# Tuning a minibinder against AlbA

The target is the radical SAM core domain of AlbA, a subtilosin biosynthesis protein from Bacillus subtilis: FPMPLHATFELTHRCNLKCAHCYLESSPEALGTVSIEQFKKTADMLFDNGVLTCEITGGEIFVHPNANEILDYVCKKFKKVAVLTNGTLMRKESLELLKTYKQKIIVGISLDSVNSEVHDSFRGRKGSFAQTCKTIKLLSDHGIFVRVAMSVFEKNMWEIHDMAQKVRDLGAKAFSYNWVDDFGRGRDIVHPTKDAEQHRKFMEYEQHVIDEFKD

The starting minibinder has 93 residues: MKLYLLEVVFKLIRKGKLPRPFIVVNMYSDGSVRFSLILFNPNGRPIGIIDIEKRKGEKVKVKIRKYRGSEKVKEYVKEIAEELKKELKKVVE

Predicted structure:
């Protein structure tokens, strides 16, 4: 009934990608990187006031110079940890840390299309689809709970069924999707639901997909 | 330091004047911080986002970034933002 206390840490606005929908407007050129000292003090304050679960994100967490130390700190402190990533940078040290804490970690990985060109264009980097799929499979093969998150927009809205199959085949344990928000860079994307007939057709399609994958 | 911002947030949560939010923490190397409170209705749907920001050399700002829902929901989110502003004014010197 009441919502649990949860905190999301956005560690940097820097990202190795330039996503069309990024609400932080993250990019390789963006500024803003949290210091490890400030992070730890803030994490302690949140935990001491009853926050039990946290989420680590940013532009892209793995471009943060202290990403592994931060991840280790929150995994020791919080009861459940979600790590959000675009899945294009997976270093060996990070993988070992995720394996160490796999009983309390969920890795959320963004994949937006079964079509590499659609995904890469939306994320602003050629080759990101292949890298991300490889990471999903790699983590899943090691027993790490992977949740794939799809950003839905007009070009990919009919792919939800195919995406659900793709992510299951890669070994992911969960799949979610959300319409692109109008925050940040996403405000430049045409929202597909302003046509009432298209909206009705999509709702019928969505229900069919839900019925097929409700297990 | 900037942790007094969170103390106010938790105070209002304990008093029942702020629904339990998701707290998004942005910290910058120059010491600036932004805490974004994502507010939900009882069904778990987001209804608004309130930013509490302290930039280096500036006063604390409380800003509603987004509303979702009816006009009554918008008024509720505005009421929460005003309560935050009021409480933060008492502790900021």
């Amino acid at each position: 009934f009441p919502m649990p206390l949860h905190a999301t840490f956005e560690l940097t606005h820097r990202c190795n990608l330039k996503c069309a929908h990024c609400y932080l407007e993250s990019s390789p050129e963006a500024l803003g990187t949290v210091s490890i000292e400030q992070f730890k003090k803030t994490a302690d304050m949140l935990f001491d006031n009853g926050v039990l679960t946290c989420e680590i994100t940013g532009g892209e967490i793995f471009v943060h110079p202290n990403a592994n130390e931060i991840l280790d700190y929150v995994c020791k402190k919080f009861k459940k940890v979600a790590v959000l990533t675009n899945g294009t940078l997976m270093r060996k040290e990070s993988l070992e840390l995720l394996k160490t804490y796999k009983q309390k970690i969920i890795v959320g990985i963004s994949l937006d299309s079964v079509n590499s060109e659609v995904h890469d264009s939306f994320r602003g980097r050629k080759g990101s689809f292949a890298q991300t799929c490889k990471t999903i499979k790699l983590l899943s093969d090691h027993g790490i709970f992977v949740r794939v998150a799809m950003s839905v927009f007009e070009k990919n809205m009919w792919e939800i069924h195919d995406m659900a199959q793709k992510v299951r085949d890669l070994g992911a344990k969960a799949f979610s999707y959300n319409w692109v928000d109008d925050f940040g860079r996403g405000r430049d994307i045409v929202h597909p639901t302003k046509d009432a007939e298209q909206h009705r057709k999509f709702m019928e399609y969505e229900q069919h997909v839900i019925d097929e994958f409700k297990d | 330091m900037k942790l007094y911002l969170l103390e106010v947030v938790f105070k209002l949560i304990r008093k029942g004047k702020l629904p339990r939010p998701f707290i998004v923490v942005n910290m910058y190397s120059d010491g600036s911080v932004r805490f974004s409170l994502i507010l939900f209705n009882p069904n778990g749907r987001p209804i608004g986002i309130i930013d509490i920001e302290k930039r280096k050399g500036e006063k604390v700002k409380v800003k509603i970034r987004k509303y979702r829902g009816s006009e009554k929901v918008k008024e509720y989110v505005k009421e929460i933002a005003e309560e935050l502003k009021k409480e933060l004014k008492k502790v900021v010197e």

The site centers on a target strand, Leu5 to Leu11, which pairs with the binder's first strand. Beside it lie loops and a helical surface bearing Thr42, Met45, Leu46 and Asn49, where the binder's first helix rests.

All structures and effects on binding here are computational predictions, not measurements. Each variant is built from and compared with the reference, the best design so far.

## 1. Positions 10 and 22

The binder's helical Phe10 lies against target Leu5, Leu46 and Asn49, and its strand residue Phe22 against target Met3 and His6. Can a variant with histidine in place of Phe10 and tyrosine in place of Phe22 out-bind the reference?

No, it is predicted to fall far short, with no reliable placement on the target. Polar histidine may suit the leucine patch poorly, though neither mutation is tested alone.

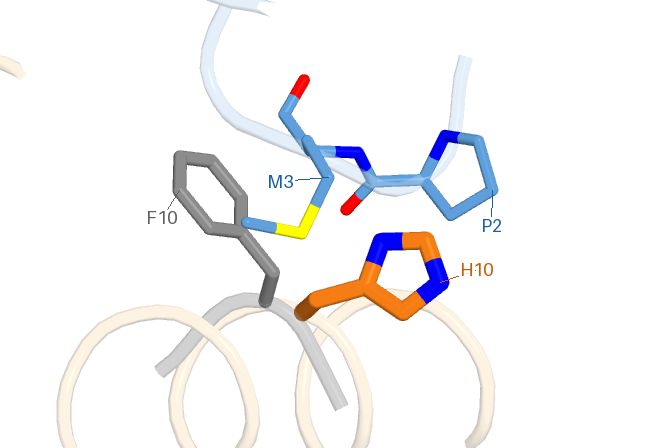
Histidine (orange) in place of Phe10 (gray), with target Pro2 and Met3 in blue and the old binder overlaid on the new pose. In every panel, a dashed line is a polar contact in that particular model; the text goes by what most predictions agree on, which may be fewer bonds.

## 2. Positions 3 and 10

Leu3, on the same binder helix as Phe10, touches target Thr42 and Met45. Does lysine in place of Leu3, with histidine in place of Phe10, give better affinity?

No, predicted affinity is much poorer, and the pose is uncertain. Both histidine variants fare badly, suggesting that this helix face needs hydrophobic side chains.

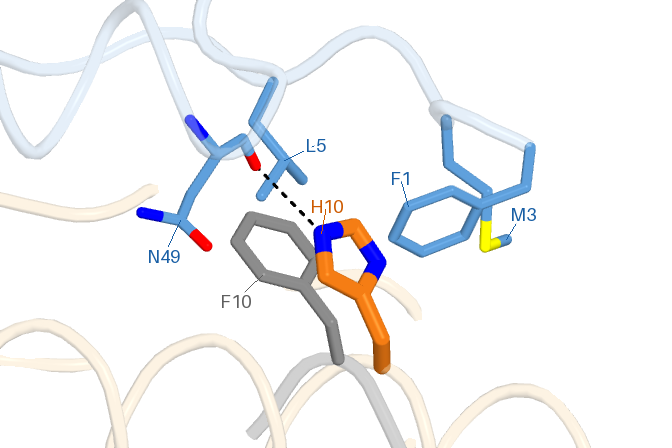
Histidine in place of Phe10, overlaid near target Phe1, Met3, Leu5 and Asn49.

## 3. Positions 23 and 44

Binder Ile23 forms backbone hydrogen bonds with target His6 and Thr8, while binder Gly44, in a loop, has no steady contact. What happens with histidine in place of Ile23 and tryptophan in place of Gly44?

Predicted binding weakens, and no dependable pose emerges. Losing isoleucine, which favors strands, may unsettle the pairing, but the bulky tryptophan could also contribute.

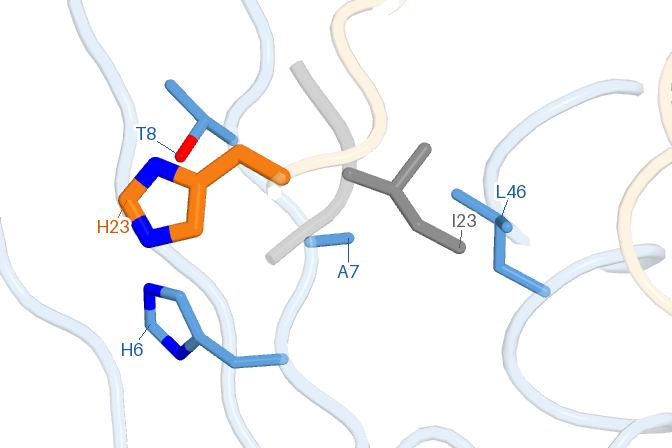
Histidine in place of Ile23, near target His6, Ala7, Thr8 and Leu46.

## 4. Positions 20 and 29

In the binder's loops, Arg20 hydrogen-bonds to the target's Met3 backbone and touches its Leu5, while Ser29 pairs backbones with target Thr33. Is a variant with glutamine in place of Arg20 and proline in place of Ser29 a weaker or stronger partner?

Stronger, by prediction, and it becomes the reference. Gln20 keeps arginine's contacts, while Pro29 loses the backbone bond and just grazes target Val34. These contacts do not explain the gain; proline may stiffen the loop.

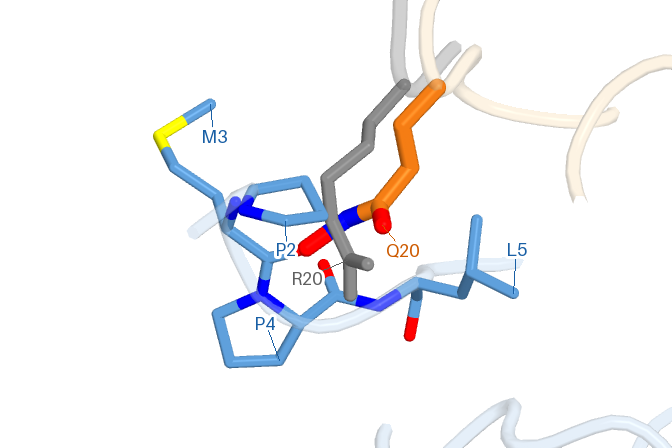
Glutamine in place of Arg20, near target Pro2 through Leu5.

## 5. Positions 27 and 66

Met27, on the binder's first strand, meets target Phe9 and Phe39; Lys66, on its fourth, meets target Phe183. Would you keep a variant with valine in place of Met27 and tyrosine in place of Lys66?

Drop it; predicted binding suffers. The binder shifts, with Val27 touching target Val34 and Gln38 and Tyr66 finding no steady partner. Valine may be too short to reach the phenylalanines.

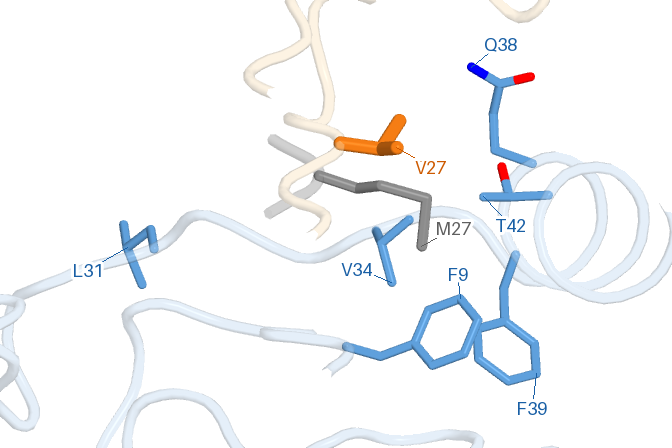
Valine in place of Met27, near target Phe9, Val34, Gln38 and Phe39.

## 6. Positions 3 and 20

Binder Leu3 now touches target Lys41, Thr42 and Met45, and binder Gln20 contacts target Met3 and Leu5. With tyrosine in place of each, is affinity gained or lost?

Neither; predicted affinity is about unchanged, and the reference stays. In a shifted pose, Tyr3 loses target Met45, while Tyr20 lies against target Met3 and Leu5 and hydrogen-bonds to the Asn49 backbone. Gains and losses may cancel.

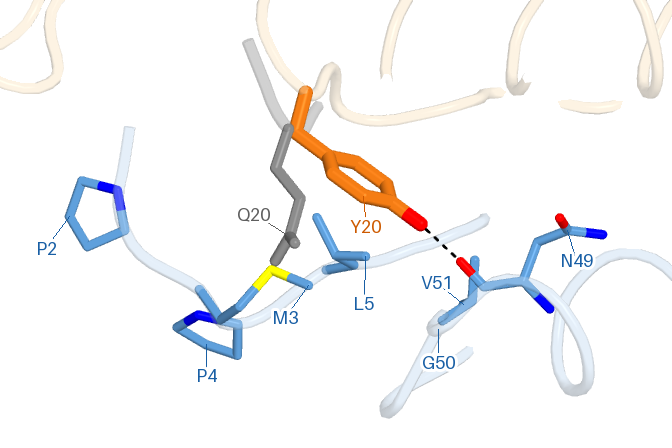
Tyrosine in place of Gln20, near target Met3, Leu5 and Asn49.

## 7. Positions 23 and 28

On the binder's first strand, Ile23 pairs with target His6 and Thr8, while Tyr28 currently has no steady contact. Can a variant with threonine in place of both out-bind the reference?

No, it falls far short in the prediction and cannot be placed confidently. Threonine is branched like isoleucine but more polar, so lost hydrophobicity at position 23 is a plausible cause.

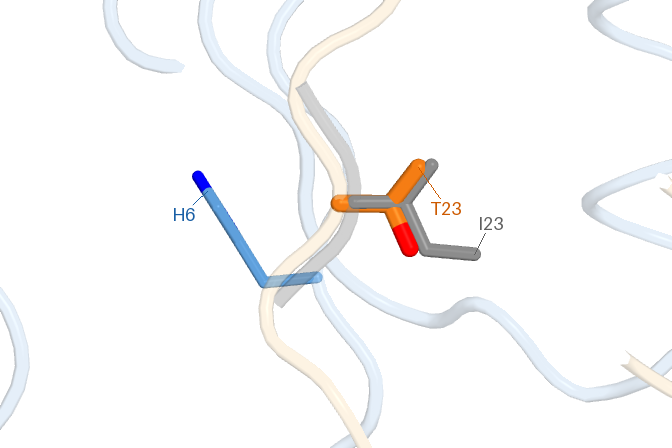
Threonine in place of Ile23, overlaid near target His6.

## 8. Positions 22 and 23

Binder Phe22, next to the strand-pairing Ile23, rests against target His6. Does asparagine in place of Phe22, with valine in place of Ile23, give better affinity?

No, computed affinity is about equal, so the reference stands. Val23 preserves the backbone pairing, and Asn22 hydrogen-bonds to target Arg185. Valine resembles threonine in shape, so its tolerance supports a need for a nonpolar side chain here.

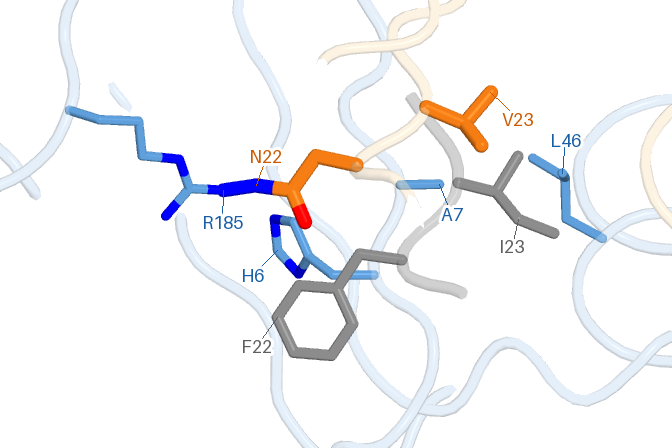
Valine in place of Ile23 and asparagine in place of Phe22, near target His6, Ala7, Leu46 and Arg185.

## 9. Positions 22 and 28

Binder Phe22 touches target His6, and binder Tyr28 lacks a steady partner. What happens with leucine in place of each?

Very little; modelled binding is roughly unchanged, and neither mutation is kept. The binder shifts, with Leu22 still against target His6 and Leu28 brushing target His13. Neither aromatic ring seems essential.

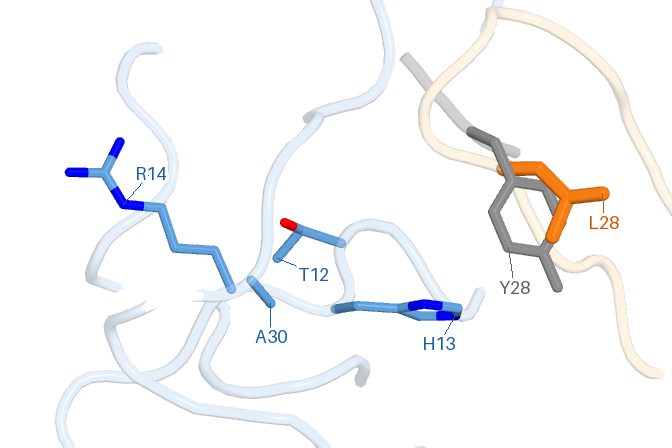
Leucine in place of Tyr28, near target Thr12, His13, Arg14 and Ala30.

## 10. Positions 25 and 66

The binder's strand residue Val25 pairs backbones with target Thr8 and Glu10 and touches Phe9; binder Lys66 meets target Phe183. Is a variant with asparagine in place of Val25 and methionine in place of Lys66 a weaker or stronger partner?

Weaker, the prediction suggests. Asn25 keeps the pairing and adds a hydrogen bond to the target's Thr8 backbone but loses Phe9, while Met66 only skims target Arg187. The binder's helix also loses some packing, so a polar residue may disturb this hydrophobic seam.

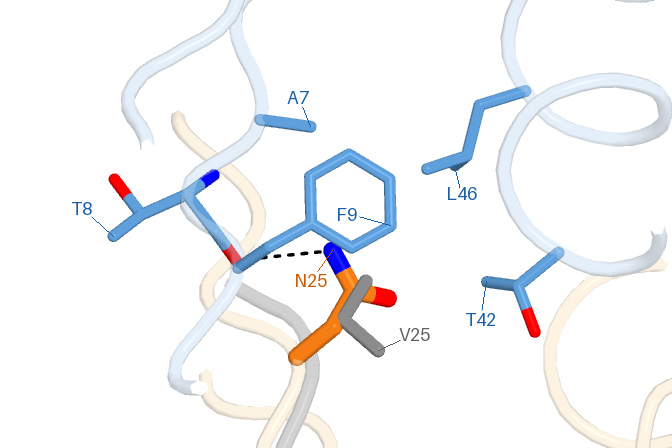
Asparagine in place of Val25, near target Thr8, Phe9, Thr42 and Leu46.

## 11. Positions 23 and 27

Binder Ile23 pairs with the target strand, and binder Met27 reaches target Phe9 and Phe39. Would you keep a variant with histidine in place of Ile23 and isoleucine in place of Met27?

Drop it; predicted binding suffers greatly, leaving no trustworthy pose. A polar residue at position 23 is again suspect, although the branched Ile27 may add to the damage.

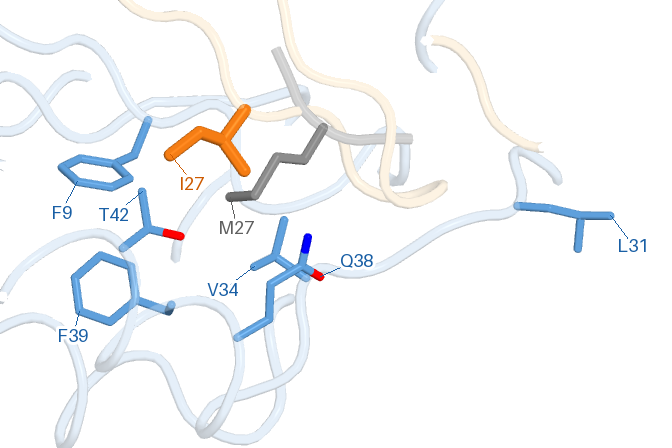
Isoleucine in place of Met27, near target Phe9, Val34, Gln38 and Phe39.

## 12. Positions 29 and 66

Binder Pro29 grazes target Val34, and binder Lys66 touches target Phe183. With methionine in place of Pro29 and phenylalanine in place of Lys66, is affinity gained or lost?

The variant loses predicted affinity. Met29 settles against target Ala30 and Gly32, Phe66 has no lasting contact, and in the shifted pose binder Met27 leaves target Phe39. Either a looser loop or the loss of lysine could be responsible.

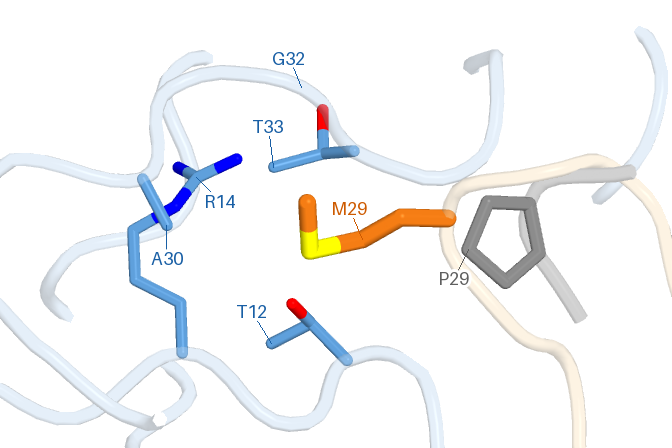
Methionine in place of Pro29, near target Ala30, Gly32 and Thr33.

## 13. Positions 31 and 47

Gly31 and Ile47, on the binder's second and third strands, make no steady target contact. Can a variant with aspartate in place of Gly31 and valine in place of Ile47 out-bind the reference?

Yes, it is predicted to, and it becomes the reference. Asp31 just reaches target Gln38, and Val47 remains without a partner. Binder Met27 gains a backbone bond with target Glu10, while binder Val25 loses target Phe9. That bond also appears in variants that do not improve, so the cause is unclear.

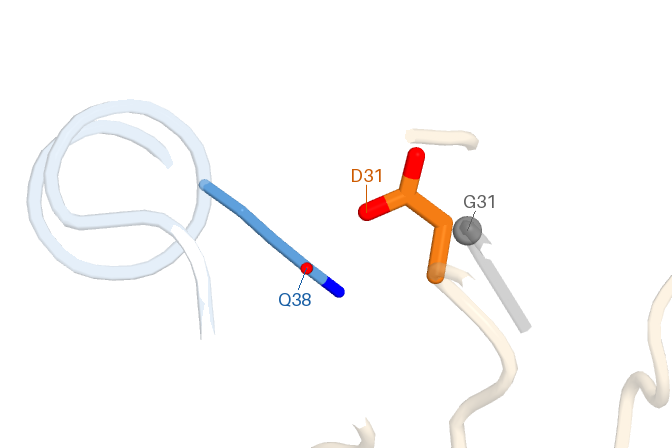
Aspartate in place of Gly31, near target Gln38.

## 14. Positions 74 and 91

Neither Lys74, on the binder's second helix, nor Val91, in its closing loop, steadily touches the target. Does arginine in place of Lys74, with leucine in place of Val91, give better affinity?

No, predicted affinity is about equal, and the reference stays. Contacts rearrange near the start of the target chain, but both conservative mutations remain off the interface, which probably explains the tie.

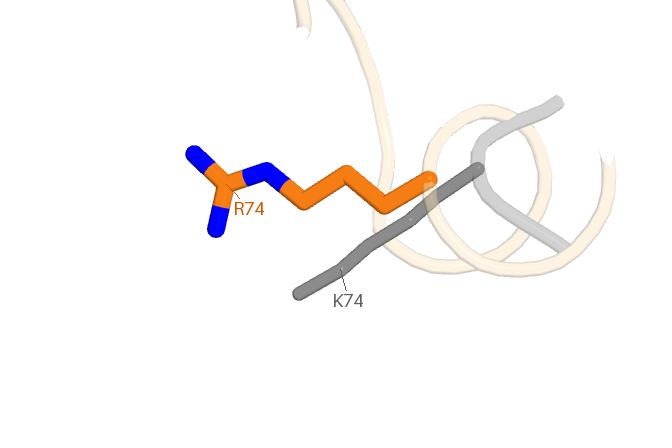
Arginine in place of Lys74, with no target residue close enough to draw.

## 15. Positions 14 and 26

The binder's helical Arg14 hydrogen-bonds to target Asn49, and its strand residue Asn26 touches and hydrogen-bonds to target Glu10. What happens with lysine in place of Arg14 and arginine in place of Asn26?

Predicted binding improves, and both mutations are kept. Lys14 has no steady contact, but Arg26 forms a salt bridge with target Glu10 and lies against Glu10, Thr12 and Leu24. The binder's Met27 backbone also gains a hydrogen bond to target Thr12. Arginine's charge and reach probably help, though no variant isolates this mutation.

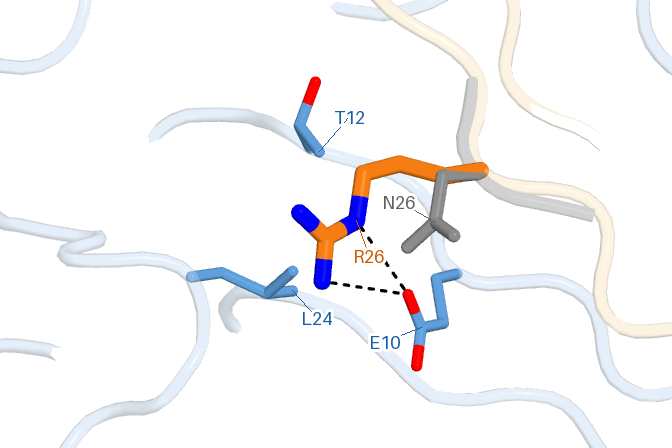
Arginine in place of Asn26, near target Glu10, Thr12 and Leu24.

## What this target wants

The best design carries Lys14, Gln20, Arg26, Pro29, Asp31 and Val47. It is predicted to bind far better than the start, with moderate confidence in its interface.

Its sequence is: MKLYLLEVVFKLIKKGKLPQPFIVVRMYPDDSVRFSLILFNPNGRPVGIIDIEKRKGEKVKVKIRKYRGSEKVKEYVKEIAEELKKELKKVVE

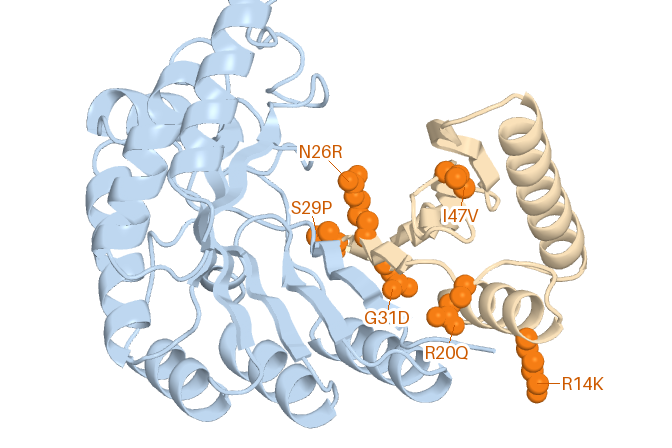
The final complex, with the target pale blue, the binder pale orange and side chains changed from the start as orange spheres.

The predictions favor a binder strand whose positions 23, 25 and 27 pair with the target backbone from His6 to Thr12. Their side chains appear best kept hydrophobic: isoleucine or valine at 23, valine at 25, and a long methionine at 27 reaching target Phe39. Arginine at 26 complements target Glu10. On the binder's helix, Leu3, Leu6 and Phe10 cover the surface around target Met45 and Leu46.

Gln20 with Pro29, and Asp31 with Val47, are favored as pairs in the binder, while positions 22 and 28 tolerate some change. The predictions argue against lysine at 3, histidine at 10, polar residues at 23 or 25, valine or isoleucine at 27, and replacing Lys66 with methionine or an aromatic residue, although each warning rests on paired mutations.